# An antibody Fv at the helices and strands of a NIPSNAP domain

A tyrosine projects from a helix of the target, a bacterial NIPSNAP domain-containing protein, offering both an aromatic face and a hydrogen-bonding hydroxyl. It shares the site with a hydrophobic patch, a group of arginines and an accessible strand backbone.

Target sequence: MIFEMRIYTIKIGQLNNYINHFETIGMPIISKYATLVGYWHTEIGELNQVIHIWSYHDLNERSQKRIELYKDSEWLTEFIPEAMNMLEKQESKILSAANFSPIK

Starting Fv: VH: QITLKESGPTLVKPTQTLTLTCSFSGFSLTTGLVSVGWIRQPPGKALEWLALINYKDEKSHTTSLKTRLTISKDTSKNQVVLTMTNMDPVDTATYYCARFARLLLGSQLAIDIWGQGTTVTVSS VL: ELVLTQPPSVSAAPGQKVTISCSGSSSNFLLYEISWYQQLPGTAPKLLIYDQLPASSGIPDRFSGSKSGTSATLGITGLQTGDEADYYCGTSDSSPDTFVFGGGTELTVL

Here is the predicted structure of the unmutated complex.
């Protein structure tokens, strides 16, 4: 099992719009291709961030599911354009669980 | 319409310092989604990435030329400047300014817009 | 330290299919978003493919990208004489952001 943590810095004033756009448009689409572990936004510290983690069996599954997602016409036409317009920065990390992690 | 244009000398002598300026329009270095950088291509040879600078003034350079390269920006003028010291005839190449971007919620850069390039000849 | 390796040249007849490979030196190659660039003679390069997808709606459907194991592939179907160019694969790394090209592949249409 591998995990991908994505950290998006959202443009000032757009955080709630981004979360609403993902909840109403993005999530119904991406849930067909990926497994959500958790989705958070920052309350204190570096503000205007969403942090979300996805799980895959391995890198091959991740690669295949990303192709399928990005061939979904609703993802490209209904989600991506507005989402990209609200972003300031995007970061990603591939993670492996420690043996003591409750999610592994 | 997004454009980048290279300017600077087309002829330099060995040991001189080359300074190239990239003037761009249609975008600004205001988010982490785009960066500006430089690529060169010697006549008949492969593309070689040289340097990159982002909106927070974070910089990187190709390892083999790191001690000879400096990259800087002037955000008020939409300009990025490359300086390369101790020029040698082997540095004769076409130099491109380009926009590096994260596309489609991708996590890595691609070069989506290229300048036309400027040819720099290093000879006596 | 990722190294991208391409064949120096490939050739095919008009109307045929050709593939250009880009082999990576990393066992984690599938994490890299591989981009493909076309450089027509005497011109600046142009982005064709980003991570197995066309870079824009203006890219003809006969250009395609795929990635498997430690290799990426540019496919060109219905080959035309105007496709004669050098083709480069490329990708970036992060922390810090860096970039690397393959050695390039000269496509000849015979």
């Amino acid at each position: 099992m591998i995990f991908e943590m994505r950290i998006y810095t959202i443009k000032i004033g757009q955080l709630n719009n981004y979360i609403n756009h993902f909840e109403t448009i993005g999530m119904p689409i991406i849930s067909k291709y990926a497994t959500l572990v958790g989705y958070w936004h920052t309350e204190i510290g570096e503000l205007n961030q969403v942090i979300h983690i996805w799980s895959y069996h391995d890198l091959n599954e991740r690669s295949q599911k990303r192709i399928e997602l990005y061939k979904d016409s609703e993802w490209l036409t209904e989600f991506i354009p507005e989402a990209m317009n609200m972003l300031e920065k995007q970061e990603s990390k591939i993670l492996s669980a420690a043996n003591f992690s409750p999610i592994k | 319409q997004i454009t980048l244009k290279e300017s600077g000398p087309t002829l330099v002598k060995p040991t001189q310092t080359l300074t190239l300026t990239c003037s761009f329009s249609g975008f600004s270095l205001t988010t982490g989604l785009v960066s500006v950088g430089w690529i060169r291509q010697p006549p008949g040879k492969a593309l070689e990435w040289l340097a990159l600078i982002n909106y927070k003034d974070e910089k990187s350079h190709t390892t083999s030329l790191k001690t000879r390269l400096t990259i800087s920006k002037d955000t008020s003028k939409n300009q990025v400047v490359l300086t390369m010291t101790n020029m040698d005839p082997v540095d004769t190449a076409t130099y491109y300014c380009a926009r590096f971007a994260r596309l489609l919620l991708g996590s890595q850069l691609a070069i989506d817009i290229w300048g036309q390039g400027t040819t720099v000849t290093v000879s006596s | 330290e990722l190294v991208l390796t391409q064949p120096p040249s490939v050739s095919a007849a008009p109307g045929q299919k050709v593939t250009i490979s880009c082999s990576g030196s990393s066992s984690n190659f599938l994490l890299y978003e591989i981009s493909w660039y076309q450089q027509l003679p005497g011109t600046a390069p142009k982005l064709l493919i980003y991570d197995q997808l066309p870079a824009s709606s203006g890219i003809p459907d006969r250009f395609s990208g795929s990635k498997s194991g430690t290799s990426a592939t540019l496919g060109i179907t219905g080959l035309q004489t105007g496709d004669e160019a050098d083709y480069y694969c490329g990708t970036s790394d992060s922390s810090p952001d860096t970039f690397v090209f393959g050695g390039g592949t000269e496509l000849t249409v015979l």

All structures here, and all gains and losses in binding, are computational estimates rather than measurements. Binder residues are marked HC (heavy chain) or LC (light chain), and unmarked residues belong to the target. Numbering runs sequentially along each chain instead of following an antibody scheme. Each round mutates the working design, the best so far, and is compared with it.

## Round 1

Once HC G32A + HC Y55L is made, the predicted interaction weakens, and the starting Fv remains the working design. In CDR-H1, HC Ala32 keeps glycine's main-chain hydrogen bond with Glu88 and adds packing against Lys89. In CDR-H2, HC Tyr55 grazes Glu88 and Lys89, whereas leucine grazes only Glu88. These small differences do not explain the decline.

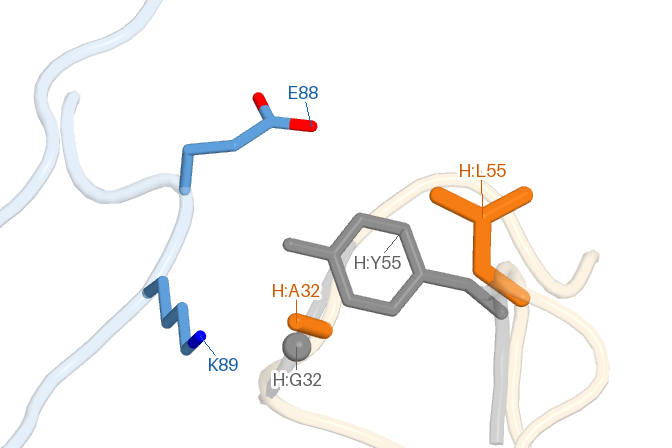
HC G32A + HC Y55L beside Glu88 and Lys89, with old side chains gray, new ones orange and target residues blue. Here and below, any dashes link polar atoms that lie close in one sampled model; the discussion ignores those that don't recur across predictions.

## Round 2

The binder bearing HC R102K + LC L31Y is predicted to outperform the working design, and both mutations carry forward. In CDR-H3, HC Arg102 only brushes Met84 and Gln90, but lysine hydrogen-bonds to the Gln90 backbone. In CDR-L1, LC Tyr31 keeps leucine's contact with Ile94 and exchanges Leu59 for Arg62. An amine suits a backbone carbonyl and a ring suits arginine's flat guanidinium, so either mutation may help.

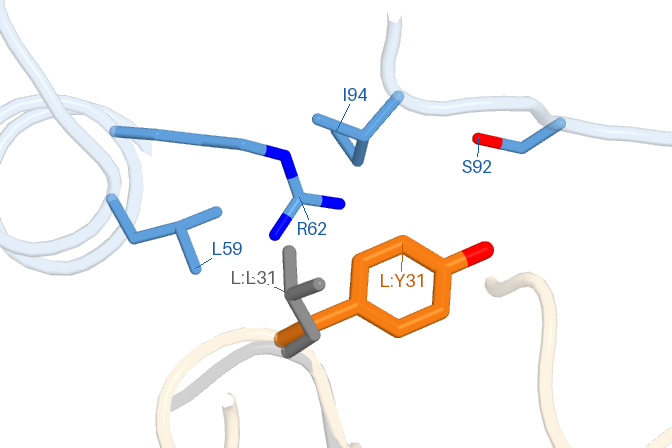
LC L31Y with Leu59, Arg62, Ser92 and Ile94.

## Round 3

If the binder takes on HC S107D + LC N28F, its engagement is expected to be enhanced, and both mutations are kept. HC Ser107 in CDR-H3 scarcely reaches Arg6 and Ser92. Aspartate forms salt bridges with Arg6 and Arg62 and rests against Ser92, plausibly outweighing repulsion from nearby Glu4. In CDR-L1, LC Phe28 turns a glancing contact with Leu59 into packing. HC Leu105 also gains a backbone hydrogen bond with Gln90 while losing Tyr8.

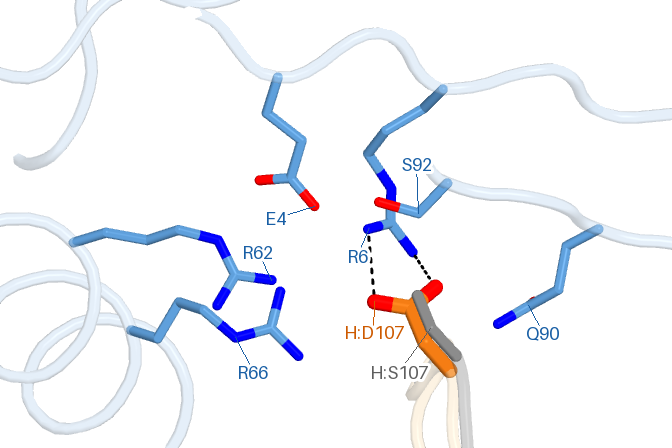
HC S107D among Glu4, Arg6, Arg62, Arg66, Gln90 and Ser92.

## Round 4

The short version for LC F28N + LC D51M: better predicted binding, and a new working design. LC Asp51 in CDR-L2 has no consistent partner, whereas methionine lies against Tyr70, a natural match of thioether and aromatic ring. The restored LC Asn28 now packs against Leu59, so that contact needs no phenylalanine.

Elsewhere, HC Leu105 reaches Phe79, LC Leu53 reaches Leu76, and LC Tyr31 hydrogen-bonds to Ser92. LC Leu30 releases Leu59, and LC Gln52 releases Ile67.

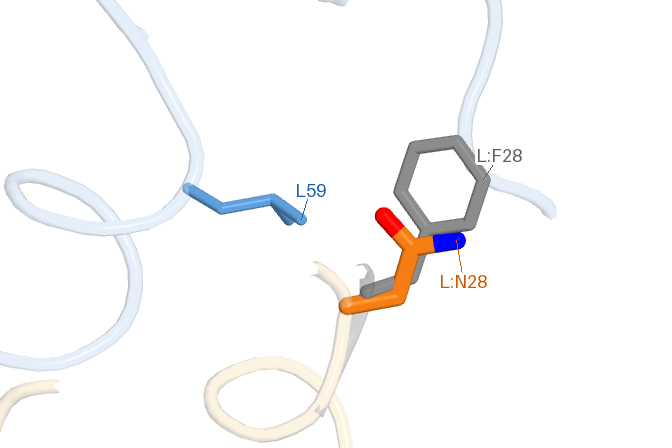
LC F28N next to Leu59.

## Round 5

With LC L30F + LC Y31W in place, the modelled interaction is undermined, and the pair is dropped. LC Phe30 adds Leu59 to leucine's contacts with Asn60 and Ser63. LC Trp31 still covers Arg62 and Ile94, but merely packs against Ser92 where tyrosine makes a hydrogen bond. HC Asp107 loses its Ser92 contact too. Extra aromatic surface in CDR-L1 may not repay these losses.

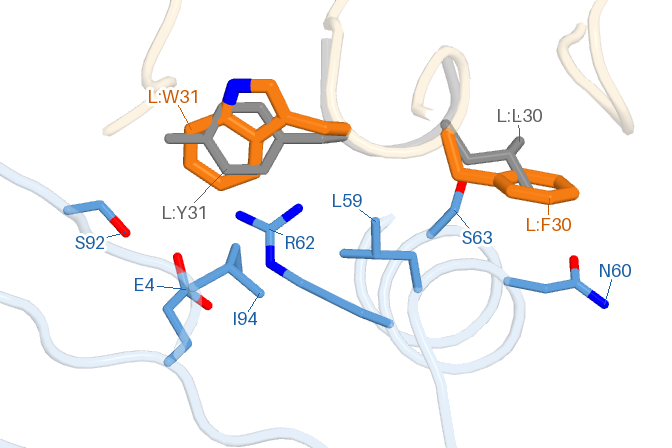
LC L30F + LC Y31W with Leu59, Asn60, Arg62, Ser63, Ser92 and Ile94.

## Round 6

The binder bearing HC L105R + LC L53G falls far below the working design in predicted binding and is discarded. HC Leu105 in CDR-H3 normally nestles against Phe79, Ile80 and Met84, and LC Leu53 in CDR-L2 against Tyr70 and Leu76. The variant cannot be placed reliably, so its contacts are unknown. Charge in a hydrophobic patch and removal of a packing side chain are both plausible costs.

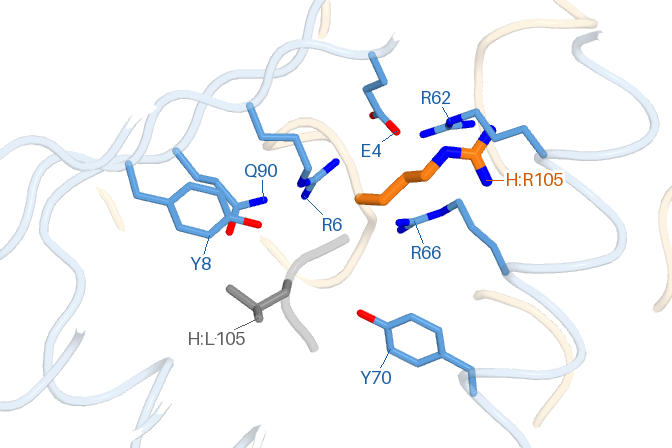
HC L105R laid onto the earlier design's pose, near Arg6, Tyr8, Arg62, Arg66, Tyr70 and Gln90.

## Round 7

If the binder takes on LC M51F + LC L53W, its engagement is predicted to be severely impaired, so the working design stands. LC Phe51 retains Tyr70 and adds Arg66, while LC Trp53 retains Tyr70 but trades Leu76 for Lys71. LC Leu30 gains Leu59, and LC Tyr31 loses its hydrogen bond to Ser92. The bulky rings may shift how the light chain sits.

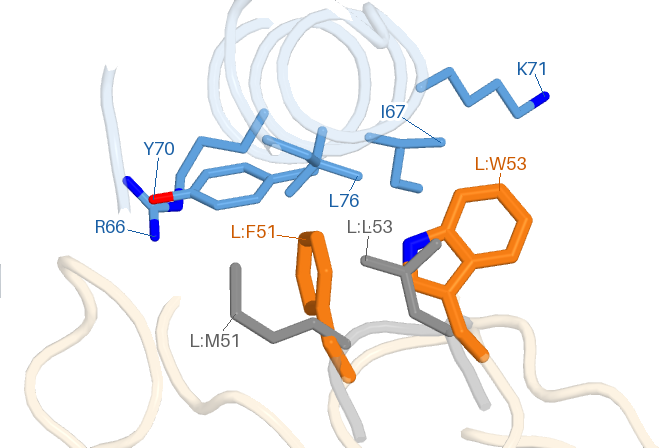
LC M51F + LC L53W beside Arg66, Ile67, Tyr70, Lys71 and Leu76.

## Round 8

The short version for HC L33S + LC M51Y: much worse computed binding, and neither is kept. HC Leu33 in CDR-H1 leans on Leu87, whereas serine only skims Glu88. LC Tyr51 maintains the Tyr70 contact and hydrogen-bonds to Arg66. However, HC Thr31 leaves Glu88, and Ser92 loses both its packing with HC Asp107 and its bond with LC Tyr31. The new hydrogen bond apparently cannot offset such widespread loosening.

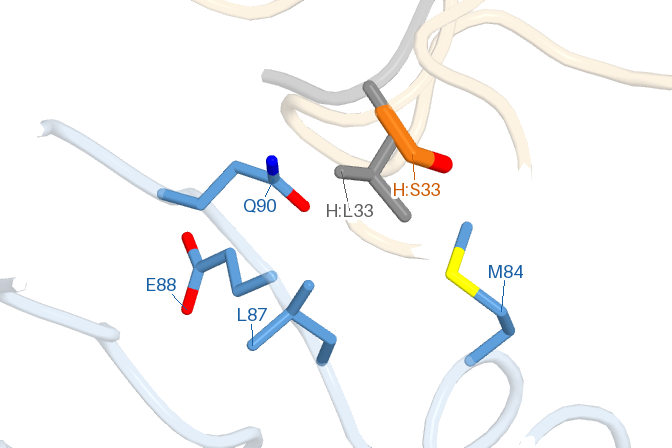
HC L33S with Met84, Leu87, Glu88 and Gln90.

## Round 9

Once HC L105F + LC M51V is made, the computed interaction weakens, and the pair is set aside. HC Phe105 preserves leucine's contacts and extends to Tyr8, Ala83 and Leu87. LC Val51 still meets Tyr70, while LC Leu53 loses Leu76 and LC Leu30 gains Leu59. The contacts give no clear cause: the ring may crowd the patch, or valine may fit less well than methionine.

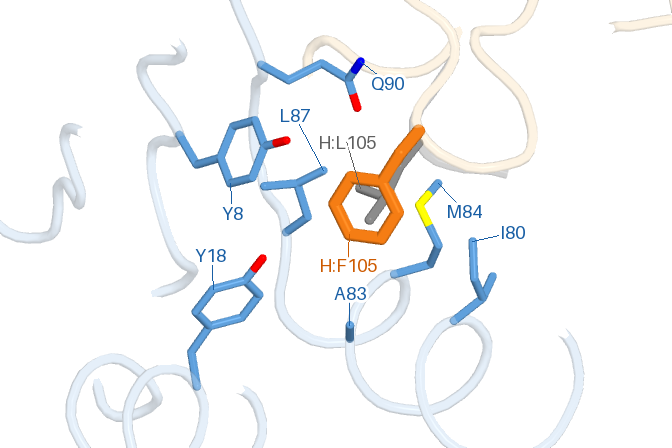
HC L105F among Tyr8, Tyr18, Ile80, Ala83, Met84, Leu87 and Gln90.

## Round 10

The binder bearing HC L104G + LC M51D is predicted to trail the working design by a wide margin and is not retained. HC Gly104 in CDR-H3 keeps the backbone hydrogen bond to Tyr70, but LC Asp51 gives up packing on that ring. HC Leu105 loses Phe79, HC Asp107 loses its Gln90 bond, and LC Leu53 moves from Leu76 to Lys71. Despite regained contacts with Leu59 and Ile67, a floppier loop and a poorly matched carboxylate could both hurt.

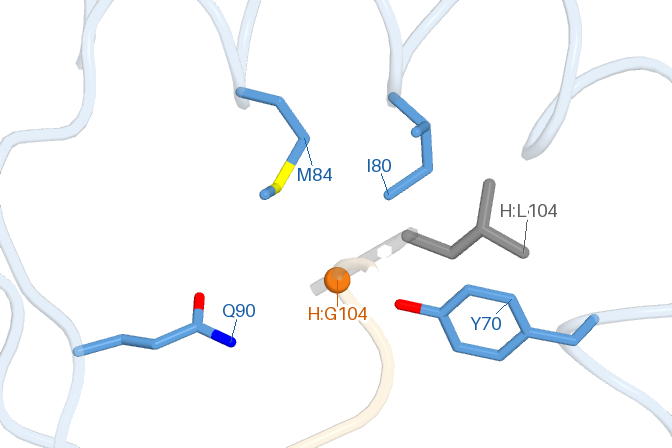
HC L104G with Tyr70, Ile80, Met84 and Gln90.

## Round 11

If the binder takes on HC K102I + LC Y31L, its engagement is expected to be impaired, and neither mutation advances. HC Ile102 still packs against Gln90 but lacks the amine that bonds to its backbone. LC Leu31 replaces tyrosine's contacts with Leu59 packing and a backbone hydrogen bond to Arg62. HC Asp107 gains a salt bridge with Arg66 but loses its Gln90 bond and Ser92 packing, suggesting a poorer fit along that strand.

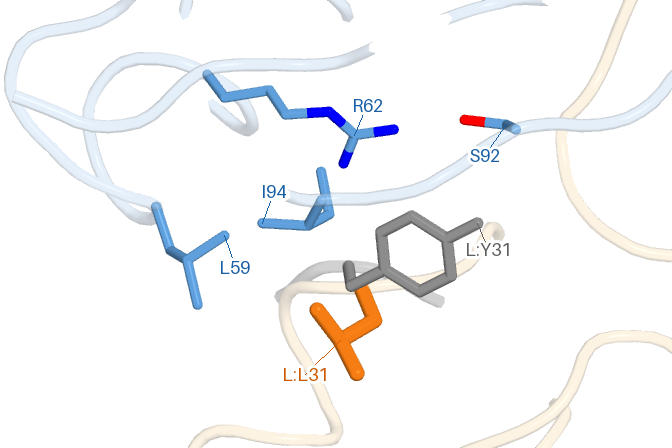
LC Y31L beside Leu59, Arg62, Ser92 and Ile94.

## Round 12

In short, LC M51G + LC L53N means far worse predicted binding, leaving the working design unchanged. LC Met51 and LC Leu53 both cover Tyr70, and the leucine also meets Leu76. No dependable bound arrangement emerges for the variant. Glycine and polar asparagine presumably leave CDR-L2 too little hydrophobic surface for this region.

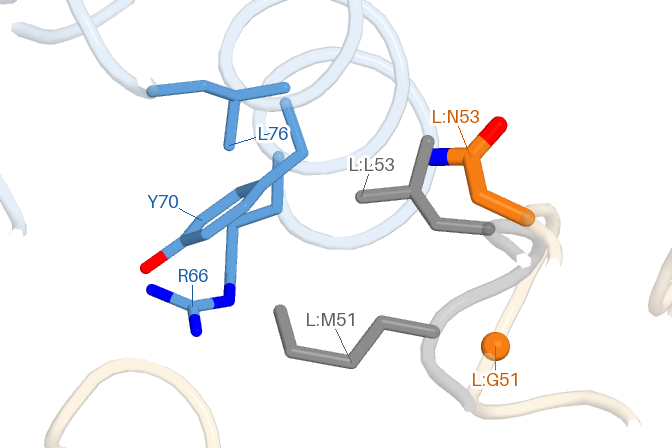
LC M51G + LC L53N superimposed on the earlier design's pose, with Arg66, Tyr70 and Leu76.

## Round 13

Once LC Y31L + LC M51D is made, the predicted interaction is greatly weakened, and both reversions are rejected. LC Leu31 touches Leu59 and Ile94, without tyrosine's Arg62 packing or Ser92 bond. LC Asp51 abandons Tyr70 and only brushes Arg66. The heavy chain also loses contacts with Leu87, Phe79 and Gln90, which suggests that these light-chain residues help seat the whole Fv.

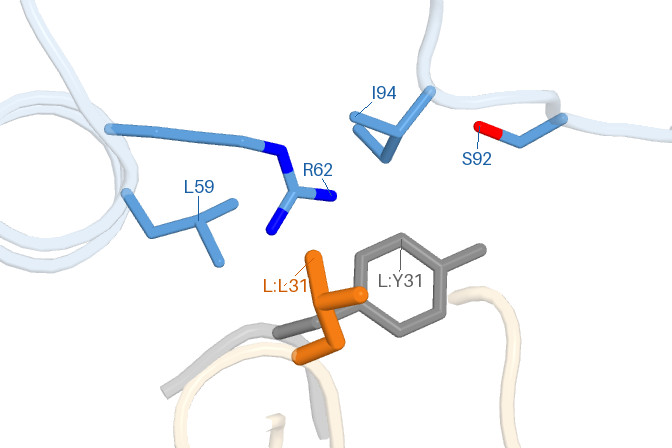
LC Y31L with Leu59, Arg62, Ser92 and Ile94.

## Round 14

The binder bearing HC L104Y + HC L105V is expected to underperform the working design substantially and is dropped. HC Tyr104 keeps the backbone bond to Tyr70 and adds packing there. HC Val105 holds Ile80, Met84 and the Gln90 bond, but trades Phe79 for Leu87 and loses the backbone bond to Arg6. Short, β-branched valine may compromise both reach and loop shape, although the new tyrosine could also contribute.

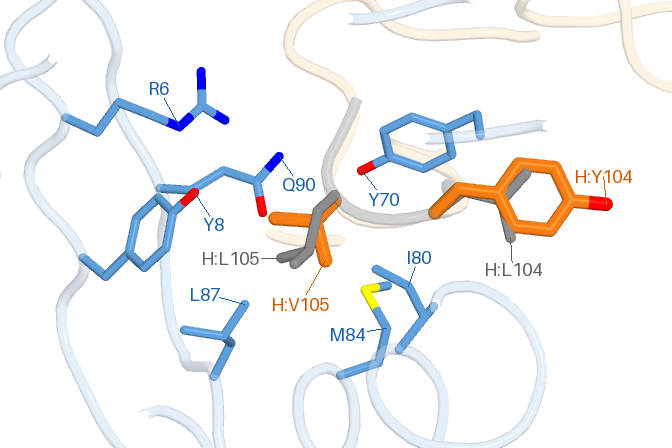
HC L104Y + HC L105V among Arg6, Tyr70, Ile80, Met84, Leu87 and Gln90.

## Round 15

If the binder takes on LC Y31L + LC E33Q, its engagement is predicted to be sharply reduced, so the working design stays. LC Glu33 in CDR-L1 forms a salt bridge with Arg66, which neutral glutamine hardly contacts. LC Leu31 settles against Leu59 and Ile94, forfeiting Arg62 packing and the Ser92 bond. Because glutamine nearly matches glutamate in shape, lost charge is a plausible part of the cost.

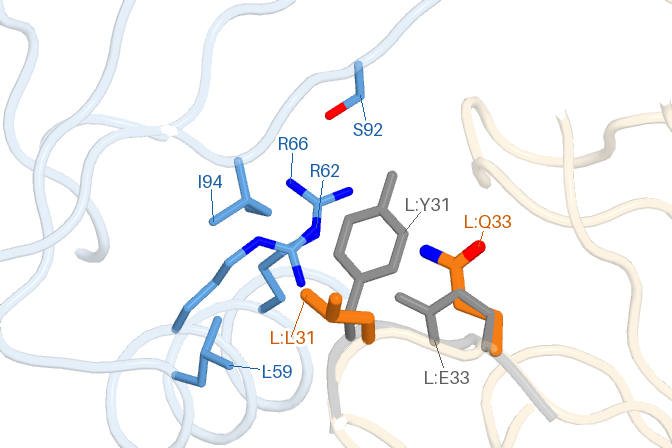
LC Y31L + LC E33Q near Leu59, Arg62, Arg66, Ser92 and Ile94.

## Round 16

The short version for HC L104M + LC Y31L: much weaker predicted binding, and neither is adopted. HC Met104 preserves the backbone bond to Tyr70 and adds Ile80. LC Leu31 swaps tyrosine's contacts for Leu59 packing and a backbone bond to Arg62. Farther away, HC Tyr55 loses the hydrogen bond and packing it has with Glu88 in the working design, and HC Lys56 approaches like-charged Lys89. These polar penalties may outweigh the added packing.

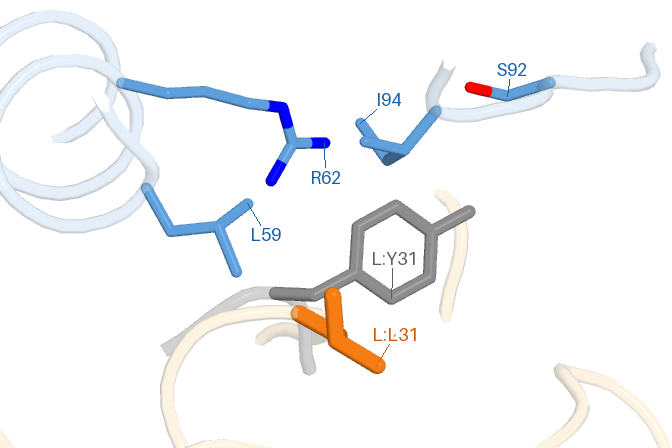
LC Y31L alongside Leu59, Arg62, Ser92 and Ile94.

## What the target wants

The best design is the one from round 4, predicted to bind far better than the start and modelled with a confident interface. It carries HC R102K + HC S107D + LC L31Y + LC D51M.

Final Fv: VH: QITLKESGPTLVKPTQTLTLTCSFSGFSLTTGLVSVGWIRQPPGKALEWLALINYKDEKSHTTSLKTRLTISKDTSKNQVVLTMTNMDPVDTATYYCARFAKLLLGDQLAIDIWGQGTTVTVSS VL: ELVLTQPPSVSAAPGQKVTISCSGSSSNFLYYEISWYQQLPGTAPKLLIYMQLPASSGIPDRFSGSKSGTSATLGITGLQTGDEADYYCGTSDSSPDTFVFGGGTELTVL

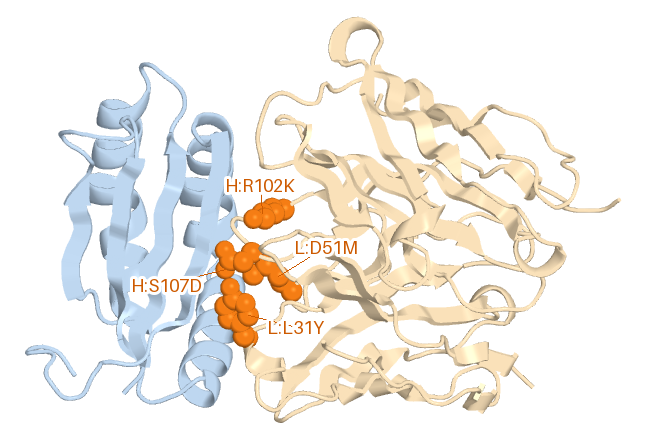
The whole final complex, with the target pale blue, the binder pale orange and side chains that differ from the start as orange spheres.

Mutations come in pairs throughout, so preferences at single positions are inferences. In CDR-H3, the predictions favor HC Leu105 against Phe79, Ile80 and Met84, a carboxylate at HC 107 for Arg6 and Arg62, and HC Lys102 donating to the Gln90 backbone. The loop's own backbone bonds to Tyr70, Arg6 and Gln90. Nearby, the predictions support keeping HC Gly32 and HC Tyr55 at Glu88, and hydrophobic HC Leu33 at Leu87.

On the light chain, they favor LC Tyr31, with a ring for Arg62 and Ile94 and a hydroxyl for Ser92, and acidic LC Glu33 opposite Arg66. Around Tyr70 they favor flexible, medium-sized hydrophobic side chains, namely LC Met51 and LC Leu53.

The predictions argue against charging or resizing HC Leu105, replacing HC Leu104 or LC Tyr31, neutralizing LC Glu33, and putting small, polar or aromatic residues at LC 51 and LC 53. Larger side chains often touch more of this target without improving predicted binding, so each new contact should be weighed against what it disturbs elsewhere.